The target was an SMI1/KNR4 family protein from Actinomycetes.

Target sequence: MELRPELLPPVVAAERLDELGREIDRIAGLGGAEAREAVAAFKEATGHDYEEFREYWGSESREEAALRAAWPRHPRVPDVTRAELVEIVQRIMTSPSPDQDWYLLVLESNTSHPAVTDLIFWPPPELESASAEEIADAILCHRPIPL

Starting minibinder sequence: RFLRRLKRLQRFYDDTVDDEIFEQFPRRNQRVFRILRKAFAFGSGFDGDEDDDRLARFVARLNGASDDDAEETFLRVVNNGFLVLRHLRRRRRR

This is the structural model for those sequences.
Amino acid sequence: MELRPELLPPVVAAERLDELGREIDRIAGLGGAEAREAVAAFKEATGHDYEEFREYWGSESREEAALRAAWPRHPRVPDVTRAELVEIVQRIMTSPSPDQDWYLLVLESNTSHPAVTDLIFWPPPELESASAEEIADAILCHRPIPL
Amino acid sequence: RFLRRLKRLQRFYDDTVDDEIFEQFPRRNQRVFRILRKAFAFGSGFDGDEDDDRLARFVARLNGASDDDAEETFLRVVNNGFLVLRHLRRRRRR
Repeated sequence: MELRPELLPPVVAAERLDELGREIDRIAGLGGAEAREAVAAFKEATGHDYEEFREYWGSESREEAALRAAWPRHPRVPDVTRAELVEIVQRIMTSPSPDQDWYLLVLESNTSHPAVTDLIFWPPPELESASAEEIADAILCHRPIPL
Repeated sequence: RFLRRLKRLQRFYDDTVDDEIFEQFPRRNQRVFRILRKAFAFGSGFDGDEDDDRLARFVARLNGASDDDAEETFLRVVNNGFLVLRHLRRRRRR
């Protein structure tokens, strides 16, 4: 299935990735008022809280962190259909990083389930062998806390 | 390249998971990390990137894949390991 362009991983220029990677590392070396100022500017420029990137090297490369910083923090897309949701879940289950990380972000940003990625990576026993369709239907059956 | 990524995952795993936490993993995640723990041990004697092909084939064979698919399988298994650990960290912060 083809997905709308808004649901696909953004193309990010290499210069932008280099700039963001250098800025992430530069801020880690700052202290005091200079650090607070740079953290605020980072939020303004990227939409991300810098704390999401502090010590990123424990879990990702500089290039991966830069790409994550270049993405919208909350990529909301109107009218995501069931078929699109199934395809997003399928791509999460089959894609390597960084595409997998993008589709996880899209899934989180466009569903109401408070822990939606648990259904994929920390499933209850009844979903441990679930297909992408079964996972998507579990997401869609979730209701906010009842009245 | 592969070795460095595996060693980064090993450090993340060692910082995040103890035996009690491991027993709480869903069965699929336990299987993934049993494979990865064998890879950590296999790679512990390696010093540079020259052994990347051997490392990739080792992980691929443990995961039931052919040597022709070794690089893709290695990256998929290691990246899934990172995702599970990042997900666990996010869960525990909530």

All structures, and the effect of every swap on binding, were computed predictions rather than measurements.

The first mutant, Arg28Val/Arg86Met, replaced arginines in binder helices 3 and 5 with nonpolar residues. Neither arginine had assignable contacts, because the starting design could not be placed reliably on the target. Under these swaps, predicted binding was worse. The mutant could not be placed either, so no contact explained the loss.

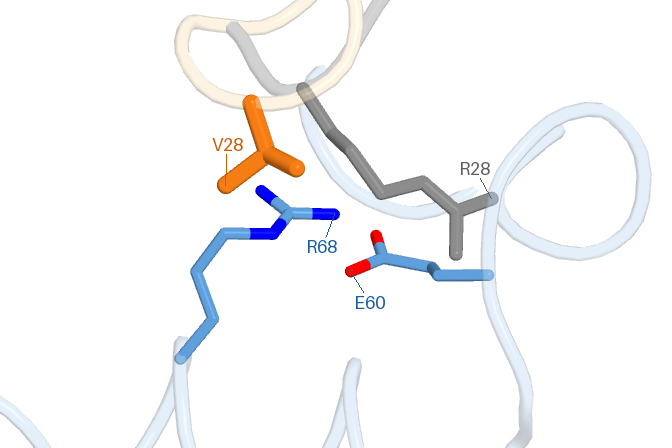
Arg28Val near target Glu60 and Arg68, with the old binder laid onto the new pose, the old side chain gray, the new one orange and target residues blue. Here and below, any dashes link polar atoms that lie close in one sampled model; the text goes by what most predictions agree on, which may be fewer bonds.

Phe12His/Phe25Asp, also made from the starting design, put polar groups in place of phenylalanines in helix 1 and a loop, whose partners were unknown. Predicted engagement of the target waned. The binding mode remained uncertain, and a cost from losing hydrophobic surface could only be conjectured.

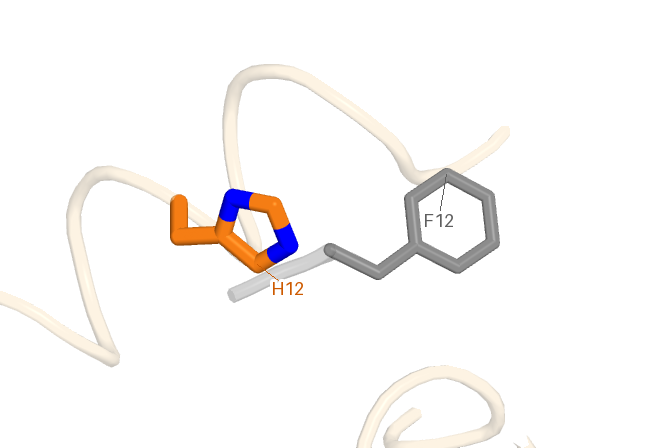
Phe12His, with the old binder laid onto the new pose and no target residue close enough to draw.

Arg8Lys/Phe12Trp kept a positive charge and enlarged an aromatic ring in helix 1, at sites with no established contacts. The predicted outcome was a loss of affinity. No dependable complex emerged to show which swap was responsible.

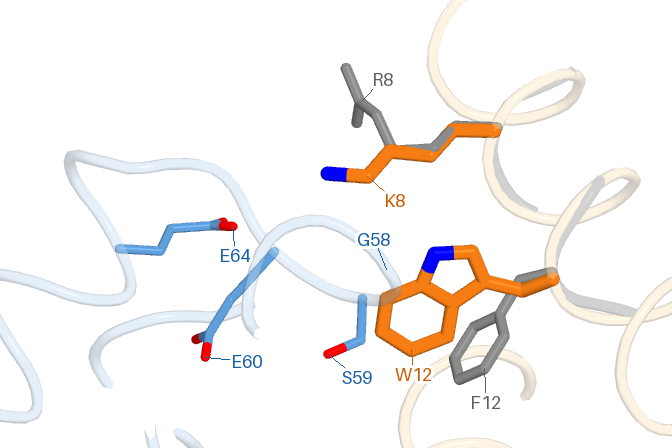
Arg8Lys/Phe12Trp near target Gly58, Ser59, Glu60 and Glu64, with the old binder laid onto the new pose.

Phe12Ile/Arg90Ala exchanged the same ring for a branched aliphatic side chain and removed a charge from helix 5, again without known partners. The model estimated that these swaps diminished binding. This mutant also lacked a settled position on the target, leaving the cause open.

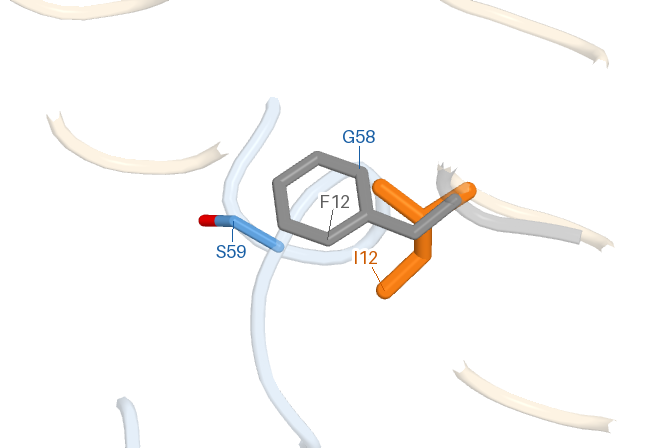
Phe12Ile near target Gly58 and Ser59, with the old binder laid onto the new pose.

Arg76Lys/Leu83Phe altered helix 5, pairing a conservative exchange of cations with a bulkier hydrophobic residue. What the original side chains touched was undetermined. Due to these swaps, the predicted interaction was undermined. The modelled complex was too uncertain to supply a reason.

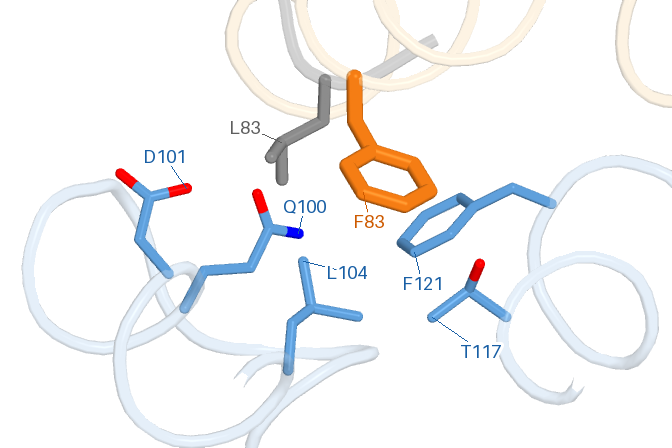
Leu83Phe with target Gln100, Asp101, Leu104, Thr117 and Phe121.

Pro26Leu/Arg27Asn removed a rigid loop proline and the adjoining arginine of helix 3, neither with defined contacts. Following these swaps, predicted binding to the target was reduced. There was again no trustworthy interface to interpret, and the starting sequence remained the best design so far.

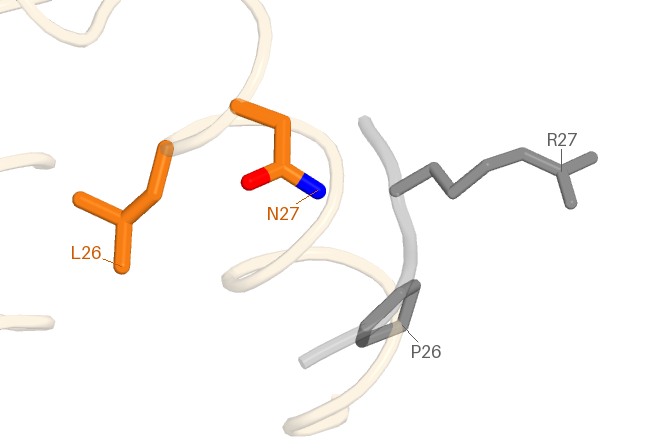
Pro26Leu/Arg27Asn, with the old binder laid onto the new pose and no target residue close enough to draw.

Phe12Tyr/Leu83Lys added a hydroxyl to the helix 1 ring and a positive charge to helix 5, at positions whose partners were still unknown. Under these swaps, predicted binding was better, and the mutant became the best design so far. The binder now adopted a defined pose. Its Tyr12 rested against target Gly58 and Ser59, while its Lys83 hydrogen-bonded to the backbone of target Ser95 and lay along Gln100 and Phe121. Small residues such as glycine and serine let a flat ring approach closely, and lysine offers a nonpolar stem with a polar tip. Either feature may have helped, but the swaps were not tested separately.

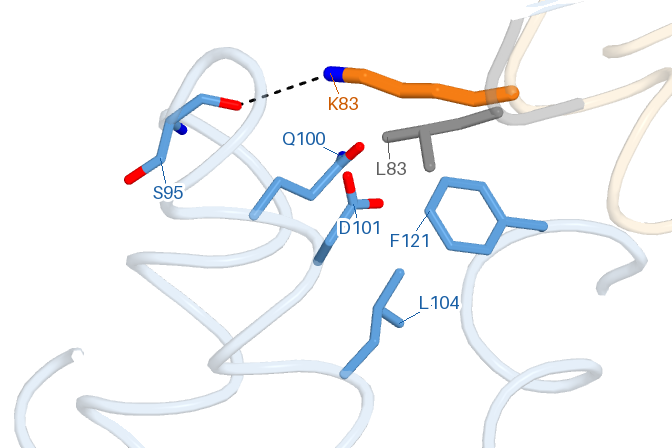
Leu83Lys with target Ser95, Gln100, Asp101, Leu104 and Phe121.

Tyr12Leu/Phe25Leu/Leu75Asp was built on that design, in which binder Tyr12 covered target Gly58 and Ser59, binder Phe25 leaned on target Trp122, and binder Leu75 made no persistent contact. Predicted engagement of the target waned sharply. The defined pose disappeared, perhaps because leucines could not reproduce the flat faces of the rings, although the new aspartate might also have disturbed the binder's fold.

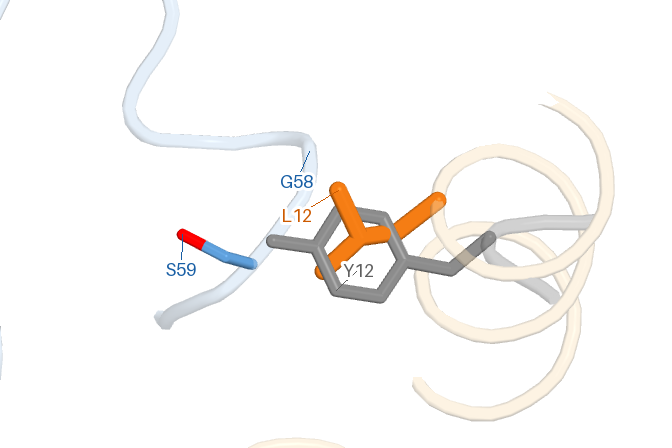
Tyr12Leu with target Gly58 and Ser59.

Arg86Glu/Leu88His changed the interface along helix 5. Binder Arg86 had touched target Ser59 and formed salt bridges with Glu60 and Asp101, despite lying near the target's own Arg68, and binder Leu88 had met target Trp122. The predicted outcome was a loss of affinity. The mutant could not be positioned reliably. Glutamate would probably be repelled by the target's carboxylates, and histidine would offer the tryptophan a more polar partner.

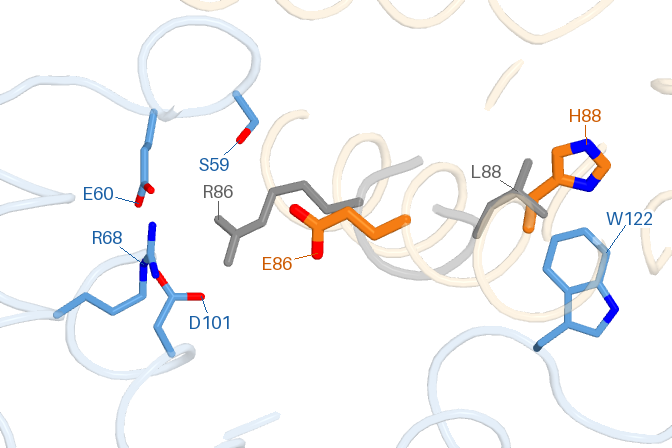
Arg86Glu/Leu88His with target Ser59, Glu60, Arg68, Asp101 and Trp122.

Ile21Leu/Asn80Trp/Val84Phe combined a conservative swap in helix 2 with new rings in helix 5. Of the outgoing binder residues, only Val84 had a steady partner, target Trp122. The model estimated that these swaps boosted binding, and all were carried forward. Binder Trp80 reached target Met93 and Phe121, and binder Phe84 spanned target Phe121 and Trp122. Fuller coverage of this hydrophobic patch plausibly outweighed changes elsewhere: binder Arg28 and His87 lost contact with target Pro123 and Trp122, respectively, and binder Arg90 approached the like charge of target Arg68.

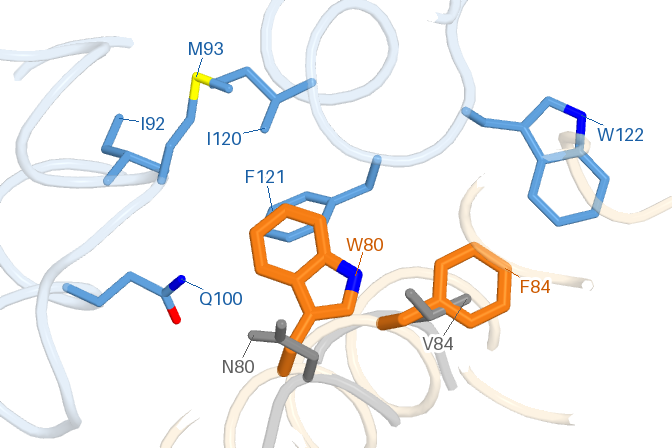
Asn80Trp/Val84Phe with target Ile92, Met93, Gln100, Ile120, Phe121 and Trp122.

Trp80Ser/Arg91Tyr/Arg93Lys replaced the indole lying against target Met93 and Phe121, together with arginines near the binder's C terminus. Of these, Arg91 had formed a salt bridge with target Asp118 and rested on Trp122, whereas Arg93 had only grazed target Glu52. Due to these swaps, the predicted interaction was severely undermined. No reliable pose survived. Losing both hydrophobic coverage and an ion pair was a likely cause, though their shares could not be separated.

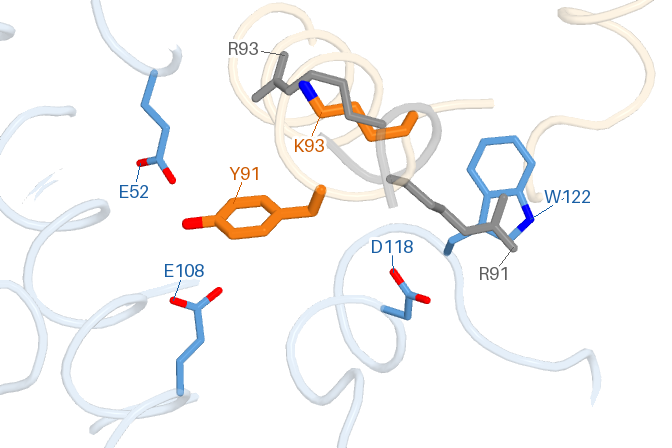
Arg91Tyr/Arg93Lys near target Glu52, Glu108, Asp118 and Trp122, with the mutant laid onto the earlier design's pose.

Tyr12Leu/Asn29Gln replaced the ring over target Gly58 and Ser59 and lengthened a helix 3 amide that hydrogen-bonded to the backbone of target Phe121. Following these swaps, predicted binding was reduced. Binder Gln29 kept that bond, but Leu12 reached only target Ser59, and the backbone of binder Arg27 lost its hydrogen bond to target Glu128. Leucine may have covered its site less well, or the longer amide may have displaced the start of helix 3.

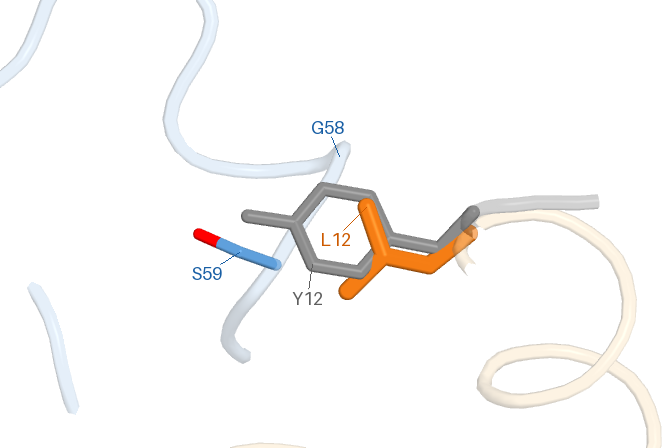
Tyr12Leu beside target Gly58 and Ser59.

Phe25Ile/Leu88Ala/Arg91Glu altered loop and helix 5 residues that all touched target Trp122, with binder Arg91 also pairing with target Asp118. Under these swaps, predicted binding was far worse. The binder no longer had a well-defined placement. Smaller side chains probably left the tryptophan exposed, while the charge reversal would have set one carboxylate against another.

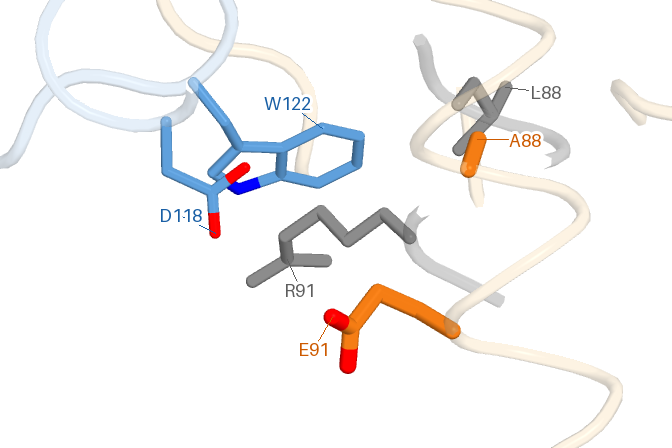
Leu88Ala/Arg91Glu with target Asp118 and Trp122.

Tyr12Phe/Lys83Leu/Phe84Val returned these binder positions to their starting residues. Tyr12 had covered target Gly58 and Ser59, Lys83 had hydrogen-bonded to target Ser97 and Gln100 while lying against Gln100 and Phe121, and Phe84 had spanned target Phe121 and Trp122. Predicted engagement of the target waned. Phe12 touched only target Ser59, Leu83 nestled against target Gln100, Leu104 and Phe121, and Val84 scarcely reached target Phe121. Among other shifts, binder Arg86 lost its salt bridge to target Glu60, and binder Arg5 gained one to target Glu64. Thinner aromatic packing was a plausible cause, but no single swap could be blamed.

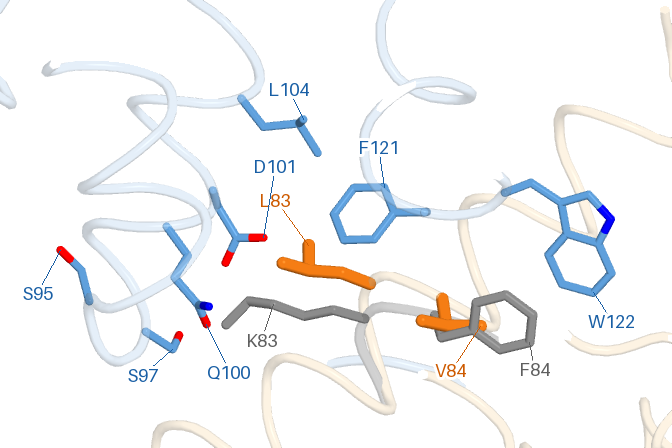
Lys83Leu/Phe84Val with target Ser95, Ser97, Gln100, Asp101, Leu104, Phe121 and Trp122.

Phe46Leu/Ala56Val changed residues in a binder loop and helix 4, neither in sustained contact with the target. The predicted outcome was a gain of affinity, making this the best design so far. The new side chains had no steady target partners either, and binder Trp80 lost contact with target Met93. The contacts therefore did not explain the gain, which may have reflected packing within the binder.

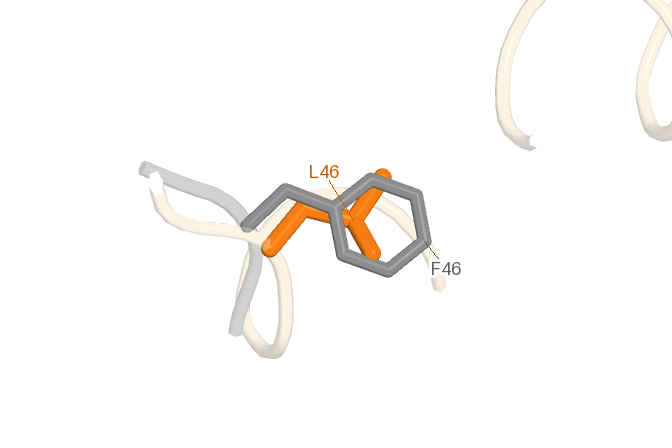
Phe46Leu, with no target residue close enough to draw.

Tyr12Leu/Glu20Asp/Gln24Arg joined replacement of the ring at target Gly58 and Ser59 to swaps in binder helix 2, where Glu20 had no stable partner and Gln24 just brushed target Trp122. The model estimated that these swaps greatly diminished binding. Asp20 and Arg24 behaved like their predecessors, and Leu12 retained only target Ser59. Binder Asn79, Phe82 and Arg89 lost their respective interactions with target Ser97, Gly58 and Glu55, although binder Arg5 and Arg86 gained contacts with target Glu64 and Ser59. These scattered changes suggested that helix 5 had settled less favorably.

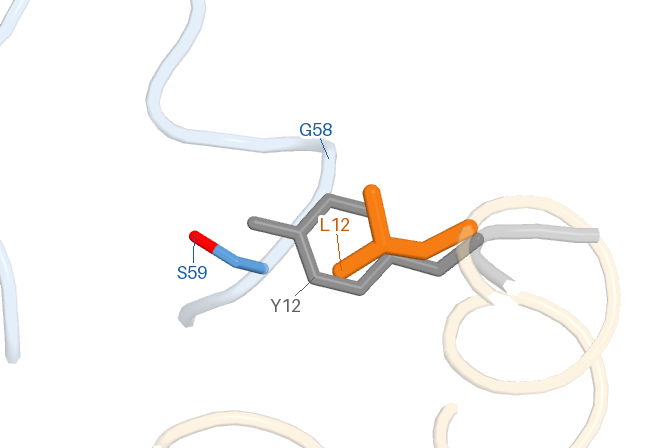
Tyr12Leu next to target Gly58 and Ser59.

Phe82Ser/Lys83Leu altered neighbors in helix 5. In the best design so far, binder Phe82 lay over target Gly58 and Ser59, while binder Lys83 hydrogen-bonded to target Ser97, touched Gln100 and Phe121, and formed a salt bridge with Asp101. Due to these swaps, the predicted interaction was reinforced, and both were kept. Ser82 sat against target Ser59 and hydrogen-bonded to its backbone, and Leu83 fitted against target Gln100, Leu104 and Phe121. Binder Arg5 also bonded to that backbone, binder Arg86 packed against target Ser59, and binder Asn79 traded its hydrogen bond with target Ser97 for packing. The small serine may have allowed a closer approach. Because Lys83Leu had also appeared in a losing mutant, leucine could not be judged superior on its own.

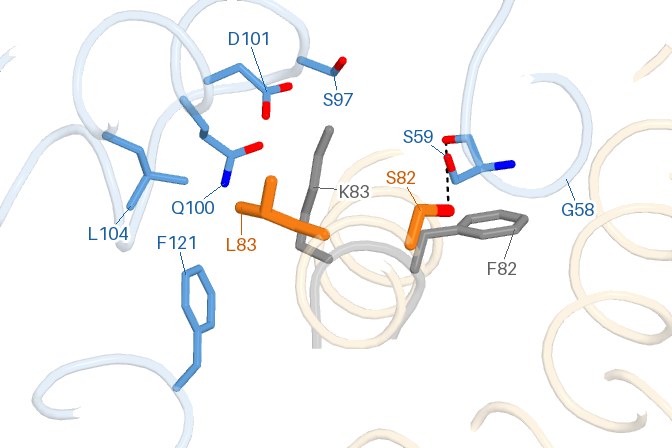
Phe82Ser/Lys83Leu with target Gly58, Ser59, Ser97, Gln100, Asp101, Leu104 and Phe121.

This mutant was the best design overall, with a confidently modelled interface and far better predicted binding than the start. It carried Phe12Tyr/Ile21Leu/Phe46Leu/Ala56Val/Asn80Trp/Phe82Ser/Val84Phe, position 83 having returned to leucine.

Final sequence: RFLRRLKRLQRYYDDTVDDELFEQFPRRNQRVFRILRKAFAFGSGLDGDEDDDRLVRFVARLNGASDDDAEETFLRVVNWGSLFLRHLRRRRRR

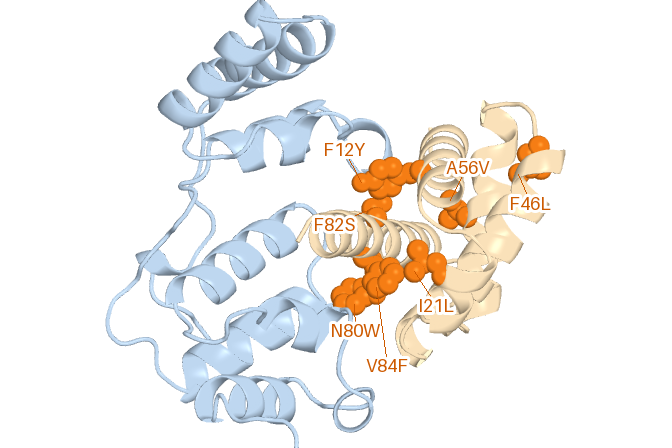
The whole final complex, with the target pale blue, the binder pale orange and side chains that differ from the start shown as orange spheres.

Since swaps were always made in groups, preferences at single positions remained inferences. The predictions favored generous hydrophobic coverage around target Phe121 and Trp122. On the binder, this meant large aromatics at positions 80 and 84, with Trp80 again reaching target Met93 in the final complex, supported by Phe25, Pro26 and Leu88. Position 83 accommodated the aliphatic chain of either leucine or lysine. At target Gly58 and Ser59, the favored arrangement was tyrosine at binder position 12 and, alongside Leu83, a small hydrogen-bonding serine at position 82.

The predictions also favored positive charges along helix 5 facing the target's acids: binder Arg86 with target Glu60 and Asp101, Arg89 with target Glu55, Arg90 and Arg93 with target Glu52, and Arg91 with target Asp118. Binder Asn29 added a hydrogen bond to the backbone of target Phe121, and binder His87 bonded to target Thr117 and Asp118. The changes to avoid, judging from the disfavored mutants, were leucine at binder position 12, acidic residues at 86 or 91, and smaller or more polar side chains at 25, 80, 84 and 88.